The target was a DUF3244 domain-containing protein from Clostridium.

Target sequence: MKKLKKLIIYTFIILSIITNTSINANAHASEPVPTAKIYTEGIYHFDKSIGKKVTLKLITPQKPITVIIIEDEHDKLKYYFNLNKNIPLTDVFLDIPISKHTVLLEGPGQLSLTFEE

Starting minibinder sequence: SAEVQFYLELLAALQRVIAGYHPKTPAKVRKAEEAQEKIQGMNEDEQLAYLKELAQETIREVKAKQKEDNQ

Predicted structure:
Amino acid sequence: MKKLKKLIIYTFIILSIITNTSINANAHASEPVPTAKIYTEGIYHFDKSIGKKVTLKLITPQKPITVIIIEDEHDKLKYYFNLNKNIPLTDVFLDIPISKHTVLLEGPGQLSLTFEE
Amino acid sequence: SAEVQFYLELLAALQRVIAGYHPKTPAKVRKAEEAQEKIQGMNEDEQLAYLKELAQETIREVKAKQKEDNQ
Repeated sequence: MKKLKKLIIYTFIILSIITNTSINANAHASEPVPTAKIYTEGIYHFDKSIGKKVTLKLITPQKPITVIIIEDEHDKLKYYFNLNKNIPLTDVFLDIPISKHTVLLEGPGQLSLTFEE
Repeated sequence: SAEVQFYLELLAALQRVIAGYHPKTPAKVRKAEEAQEKIQGMNEDEQLAYLKELAQETIREVKAKQKEDNQ
């Protein structure tokens, strides 16, 4: 029951550690569009992106962020993991384009996304 | 159990992000708290079935919120 199912959540082991405080997705309202795509806490849909490889890089090493990727068809959880100073960079691979997914970011950190085929 | 804890934490994370889009932010991590109370009388299989369904419902809510926001 517990250890095999625990593998399902291996990417989420760190999740519960950070969660409870800083919800200030910092008011970025005043910043113009940056030269790099930097994302904070929020819910995102990348309508024009056709890539199936997503590189996620934590820009803020001391501020972690949880990434949740949901496949739009059937509302299926595809990925659920935390970026932090120990794991600041990861690639995820999708079987359909990122434009068919909803990306949820939770936490105080900031990250960049790069999409590739 | 680790699976039950995973779904409770997932619910809390989803709701925290939804609350950021809601006018009255602090109102609704309560779905996760309510779920935690409700599962106390269930066996583990029942807990997982309930939490999985509730997580799916909350995921649909996240997607609806995103559409509303990103016209």

All structures and binding effects described here were predicted by computation, and none was measured in an experiment.

The first variant changed glutamate 9 to tryptophan and leucine 14 to phenylalanine, both in binder helix 1, and ranked worse than the starting sequence. Binder Glu9 had only grazed target Tyr80, and binder Leu14 had lain at the edge of target Ile68 and Leu104. With both aromatic rings present, the binder could not be placed on the target reliably. The added bulk may have been hard to accommodate, but neither mutation could be blamed alone.

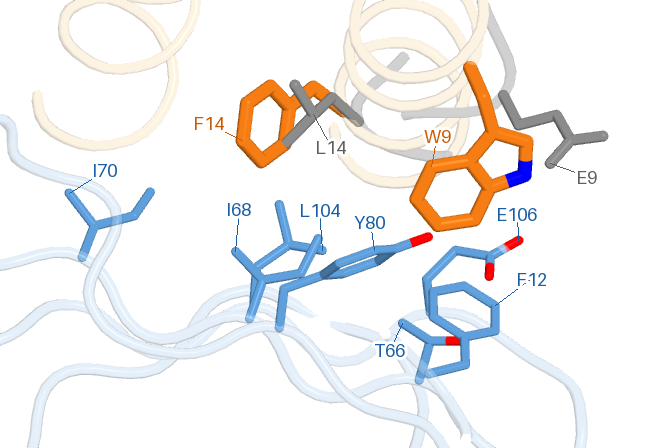
Glutamate 9 to tryptophan and leucine 14 to phenylalanine, with old side chains in gray, new ones in orange, and target residues, including Ile68, Tyr80 and Leu104, in blue. These views use one predicted model apiece and draw its polar contacts as dashes; some don't hold up in repeat predictions, and the text doesn't count them.

Valine 29 to isoleucine in helix 2, together with aspartate 69 to isoleucine in helix 3, was expected to enhance affinity greatly, and this variant became the parent sequence. Position 29 made no lasting contact with the target in either form. Binder Asp69 had made none either, whereas Ile69 just reached target Ile43. The binder also shifted, so that its Arg16 formed a salt bridge with target Glu41 and its Val17 rested against the same residue. A nonpolar side chain plausibly suited the surroundings of target Ile43 better than a carboxylate, although the gain belonged to the pair.

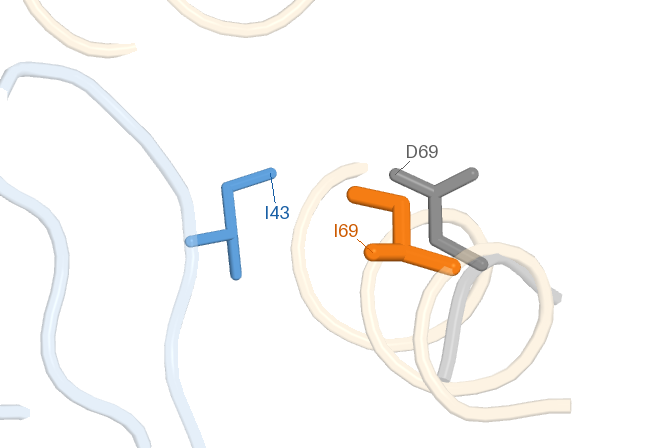
Aspartate 69 to isoleucine, shown with target Ile43.

Changing leucine 14 to tyrosine gave a variant that ranked worse than the parent sequence. The leucine had sat against target Ile68, and the tyrosine extended this to target Ile70 and Leu104. However, the binder moved, and its Leu10 lost contact with target Ile68. The large ring may have won its own contacts at a neighbor's expense, which would agree with the earlier result involving phenylalanine. Leucine stayed.

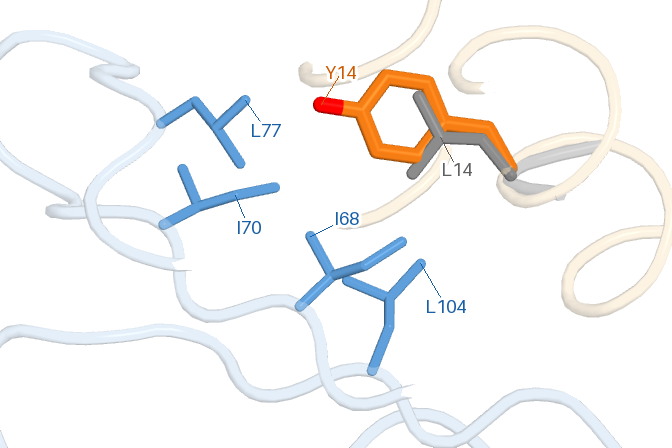
Leucine 14 to tyrosine near target Ile68, Ile70, Leu77 and Leu104, with the old binder overlaid on the new pose.

The helix 3 pair of isoleucine 59 to histidine and lysine 65 to tryptophan ranked far worse and was dropped. Binder Ile59 had lain against target Ile70 and Asp75, and binder Lys65 against target Ile43. The variant had no dependable binding arrangement, so its contacts could not be read. A polar ring at 59 or a very large one at 65 could each have disturbed these partly nonpolar contacts.

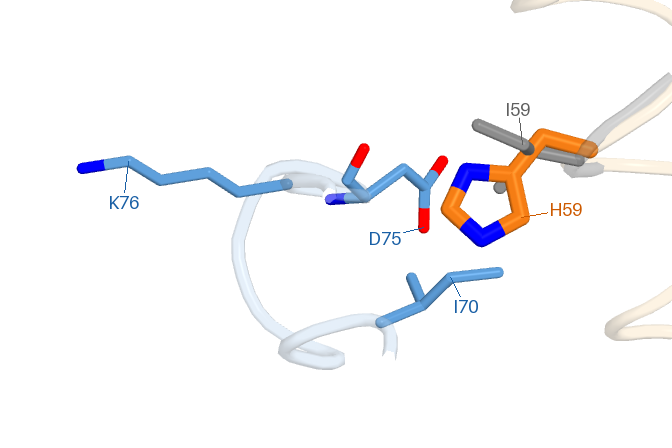
Isoleucine 59 to histidine near target Ile70, Asp75 and Lys76, with the variant overlaid on the earlier design's pose.

Mutating lysine 63 to glycine, also in helix 3, was expected to enhance affinity. The lysine had formed salt bridges with target Asp72 and Asp75 and a hydrogen bond to the Asp72 backbone. Glycine kept none of these, but the binder settled differently and its Val62 gained contact with target Ile70. Exposed salt bridges often contribute little because water competes for the charges, and removing the long side chain may have allowed better nonpolar packing. Gly63 was carried forward.

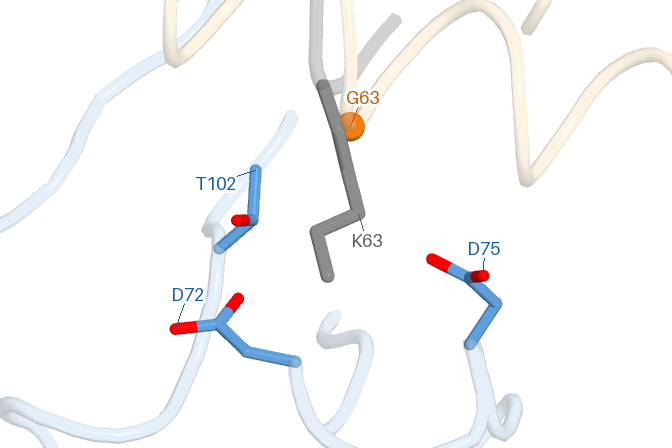
Lysine 63 to glycine, shown with target Asp72, Asp75 and Thr102.

A variant combining leucine 10 to methionine and arginine 16 to methionine in helix 1 ranked far worse. In the parent sequence, Leu10 touched target Ile68 and Tyr80 and made a backbone hydrogen bond to the latter, while binder Arg16 formed a salt bridge with target Glu106. No trustworthy complex was predicted for the variant. Methionine cannot pair with a carboxylate, so the lost charge was a plausible cause, but the altered shape at position 10 could also have mattered.

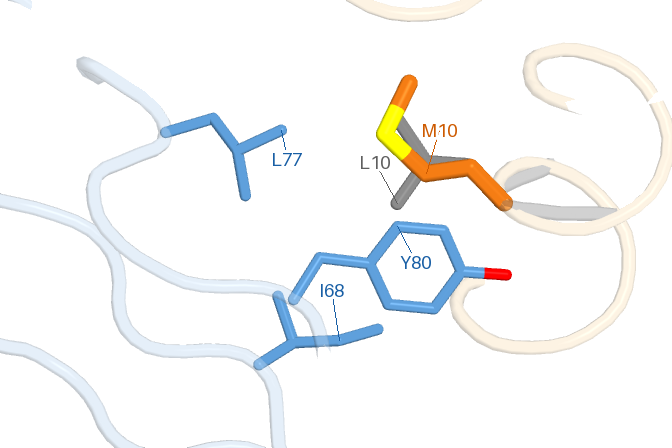
Leucine 10 to methionine near target Ile68, Leu77 and Tyr80, with the variant overlaid on the earlier design's pose.

On its own, arginine 16 to lysine left predicted affinity about the same. Lysine preserved the contact and salt bridge with target Glu106 and added a salt bridge with target Glu41, to no evident benefit. Either long, positively charged side chain appeared to suit this acidic patch. The parent sequence kept arginine.

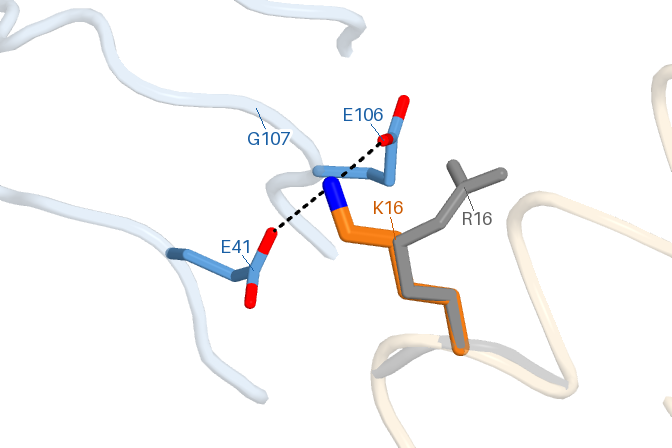
Arginine 16 to lysine, shown with target Glu41, Glu106 and Gly107.

Phenylalanine 6 to lysine in helix 1 came with arginine 60 to threonine in helix 3, and the pair was expected to reduce affinity sharply. Binder Lys6 still touched target Tyr80, though it had no aromatic face to offer. Binder Arg60 had rested on target Asp75, which the short, neutral threonine scarcely reached. Farther away, binder Tyr21 lost its contact with target Gly42 and its hydrogen bond to the backbone of target Ile43. Any of these changes could have contributed.

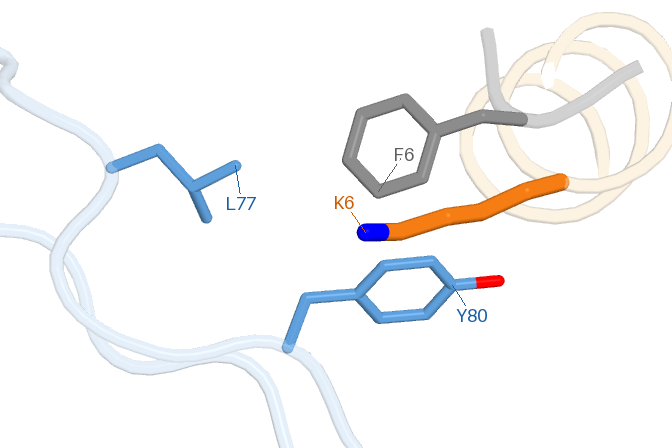
Phenylalanine 6 to lysine, shown with target Leu77 and Tyr80.

With the single helix 1 mutation of tyrosine 21 to glutamate, the design ranked far worse. Glutamate still lay against target Gly42 and Ile43 but lacked the tyrosine's hydrogen bond to the Ile43 backbone. Binder Val17 also lost target Glu41, and binder Val62 lost target Ile43 and Ile70. The tyrosine thus seemed to help seat both helices, and a negative charge near target Glu41 may have added to the penalty.

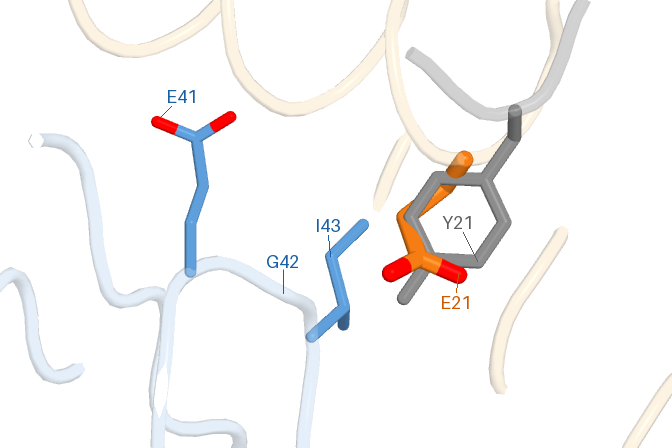
Tyrosine 21 to glutamate, shown with target Glu41, Gly42 and Ile43.

At the same position, tyrosine 21 to valine was expected to reduce affinity greatly. The short side chain made no persistent contact with the target, giving up both the packing and the hydrogen bond. Since neither a charged nor a small nonpolar replacement served, the site probably depended on tyrosine's combination of reach, ring surface and hydrogen bonding. Binder Tyr21 remained.

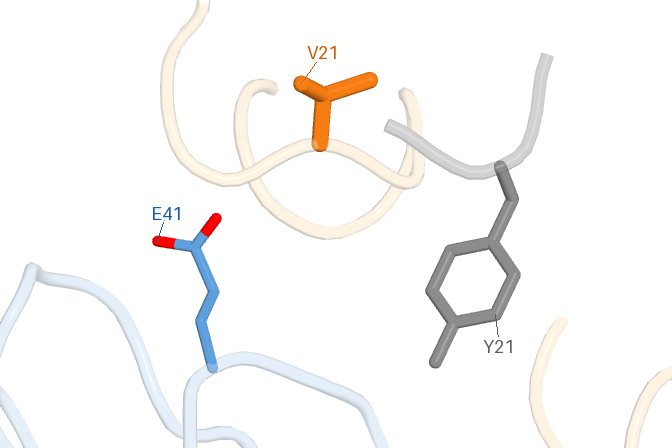
Tyrosine 21 to valine, shown with target Glu41 and with the old binder overlaid on the new pose.

Leucine 11 to isoleucine and leucine 14 to methionine, made together in helix 1, ranked better and entered the parent sequence. Position 11 had no stable target contact before or after. At position 14, leucine had touched target Ile68, whereas methionine lay against target Leu104. A flexible, unbranched chain may have fitted this hydrophobic surface more easily than the aromatic rings tried earlier, although an indirect contribution from binder Ile11 could not be excluded.

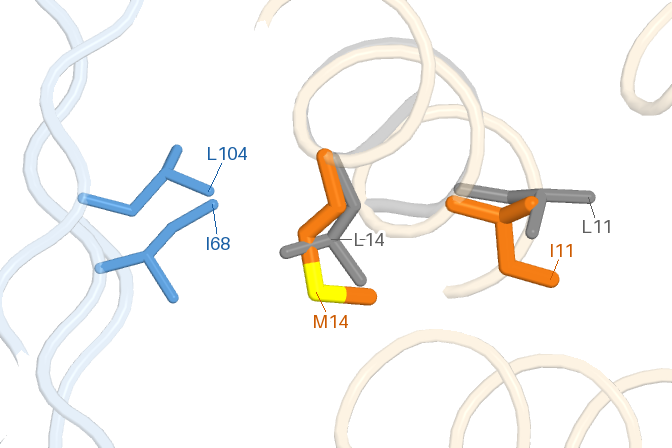
Leucine 14 to methionine and leucine 11 to isoleucine, shown with target Ile68 and Leu104.

Pairing isoleucine 18 to valine in helix 1 with isoleucine 69 to leucine in helix 3 made no appreciable difference to the ranking. Position 18 only brushed target Ile43 with either residue. Binder Ile69 by then sat against target Ile43, and leucine made a fainter contact. These positions appeared to tolerate modest changes among aliphatic side chains, and neither mutation was kept.

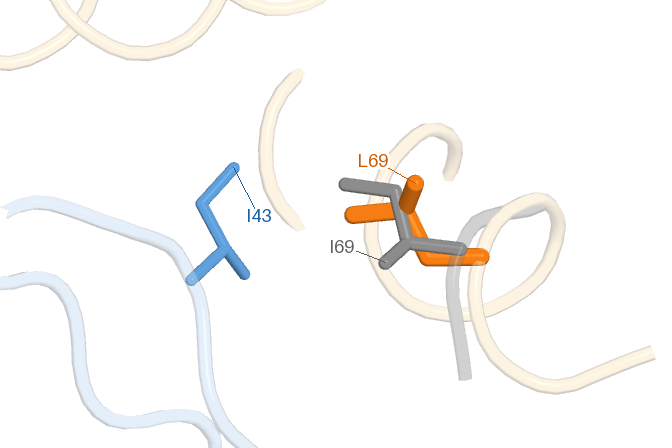
Isoleucine 69 to leucine, shown with target Ile43.

The variant with leucine 10 to isoleucine and lysine 65 to isoleucine ranked about level with the parent sequence. Binder Ile10 kept the contacts with target Ile68, Leu77 and Tyr80 but not the backbone hydrogen bond to Tyr80. Binder Ile65 touched target Ile43, as the lysine had. Both mutations may have been neutral, or a gain may have offset a loss. The parent sequence was unchanged.

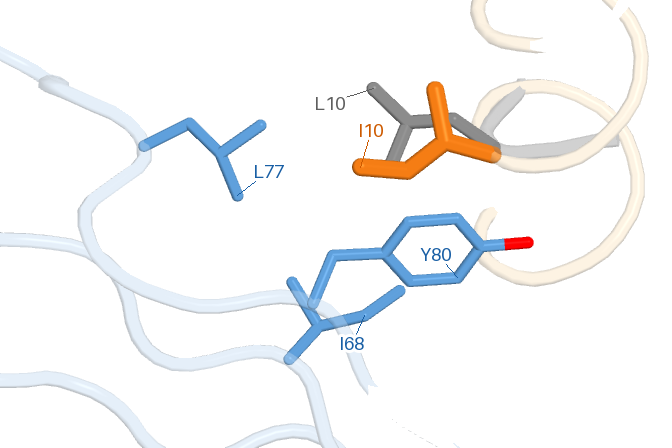
Leucine 10 to isoleucine, shown with target Ile68, Leu77 and Tyr80.

In helix 1, phenylalanine 6 to tryptophan plus valine 17 to glutamine ranked far worse. Binder Trp6 maintained the contact with target Tyr80. Binder Val17 had nestled among target Glu41, Gly42, Ile43, Leu104 and Glu106, and glutamine occupied much the same site, adding hydrogen bonds to Glu41 and the Gly42 backbone. Meanwhile binder Leu10 lost target Leu77, and binder Tyr21 lost both target Gly42 and its bond to the target Ile43 backbone. The larger side chains may have displaced contacts worth more than the new hydrogen bonds, but their separate effects were unknown.

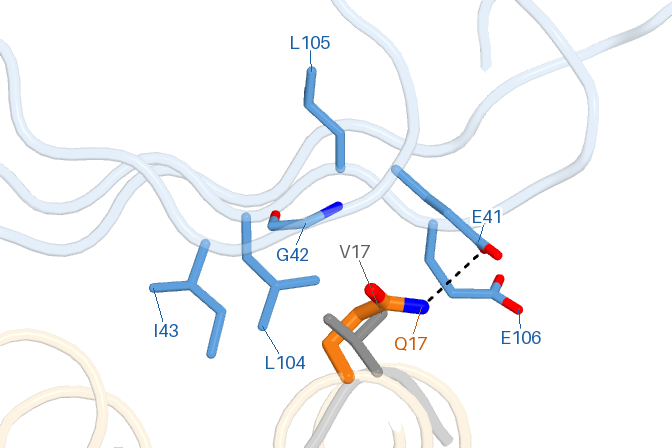
Valine 17 to glutamine, shown with target Glu41, Gly42, Ile43, Leu104, Leu105 and Glu106.

Glutamine 66 to leucine, in helix 3, was expected to reduce affinity and was not retained. Both side chains touched target Ile43, His45 and Thr102, although binder Arg60 lost its contact with target Asp75 in the variant. The local contacts did not explain the result. An amide may simply have been better suited to the polar histidine and threonine.

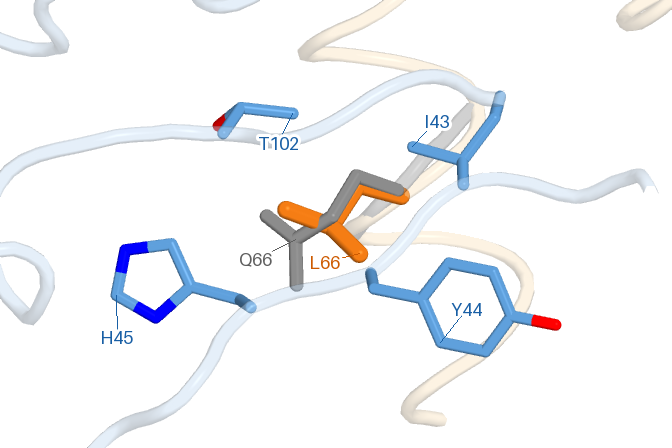
Glutamine 66 to leucine near target Ile43, Tyr44, His45 and Thr102, with the old binder overlaid on the new pose.

Isoleucine 39 to leucine in helix 2, combined with lysine 65 to isoleucine, ranked better, and both were carried forward. Binder Ile39 had made no regular target contact, while Leu39 lightly touched Ile13 in a target helix. Position 65 stayed against target Ile43. The binder shifted, bringing its Leu8 onto target Ile13 as well, and this added nonpolar contact may have explained the gain. Binder Ile65 had also appeared in a neutral pair, but neither mutation was tested alone.

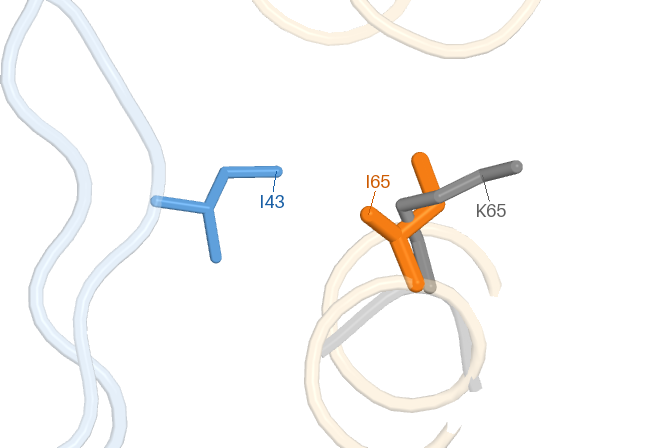
Lysine 65 to isoleucine near target Ile43, with the old binder overlaid on the new pose.

Together, leucine 39 to serine and isoleucine 59 to methionine were expected to reduce affinity. Serine gave up the slight contact with target Ile13. Methionine kept target Ile70 but exchanged target Asp75 for Leu77, and binder Gln56 gained a hydrogen bond to the backbone of target His74. The new contacts apparently did not make up for losing a nonpolar side chain at 39, the branched shape at 59, or both.

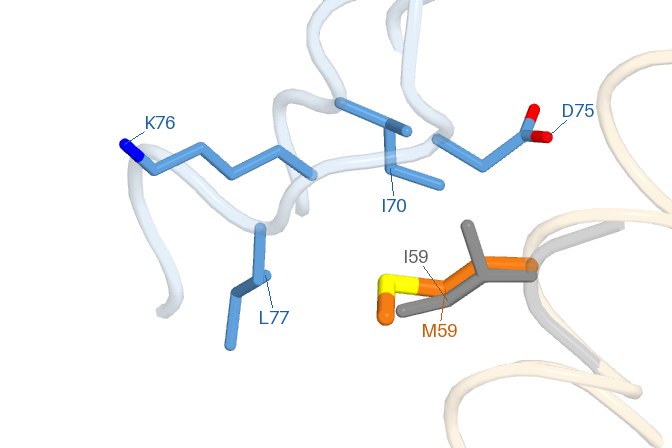
Isoleucine 59 to methionine, shown with target Ile70, Asp75, Lys76 and Leu77.

The best design overall carried leucine 11 to isoleucine, leucine 14 to methionine, valine 29 to isoleucine, isoleucine 39 to leucine, lysine 63 to glycine, lysine 65 to isoleucine and aspartate 69 to isoleucine. It ranked far better than the start, and its interface was predicted with confidence.

Final sequence: SAEVQFYLELIAAMQRVIAGYHPKTPAKIRKAEEAQEKLQGMNEDEQLAYLKELAQETIREVGAIQKEINQ

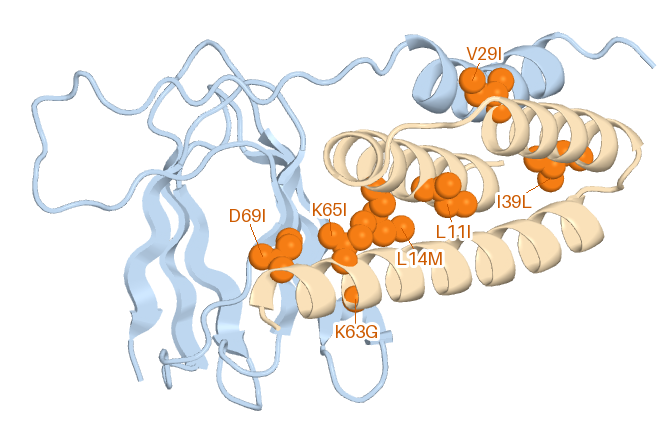
The whole final complex, with the target in pale blue, the binder in pale orange, and side chains that differ from the start as orange spheres.

The predictions favored a binder that covered the nonpolar strand residues of the target (Ile43, Ile68, Ile70, Leu77, Tyr80 and Leu104) with helices 1 and 3. On helix 1, this meant phenylalanine at 6, leucine or isoleucine at 10, a flexible methionine at 14 and a compact valine at 17. Arginine or lysine at 16 paired with target Glu106, and tyrosine at 21, the clearest requirement from single mutations, bonded to the backbone of target Ile43. On helix 3, the favored pattern was isoleucine at 59, arginine at 60, valine at 62, glycine over lysine at 63, glutamine at 66 and aliphatic residues at 65 and 69. In the best design, binder Leu8, Glu9, Ala12, Lys24, Ala32 and Gln36 also met the target's helical residues between Ile9 and Ile17.

The predictions disfavored tyrosine at 14, glutamate or valine at 21, and leucine at 66. Less certainly, since the evidence came from paired mutations, they argued against phenylalanine at 14, removing the charge at 16, a longer polar residue at 17, and replacing binder Phe6 or Ile59. Additional hydrogen bonds or salt bridges did not by themselves signal higher predicted affinity.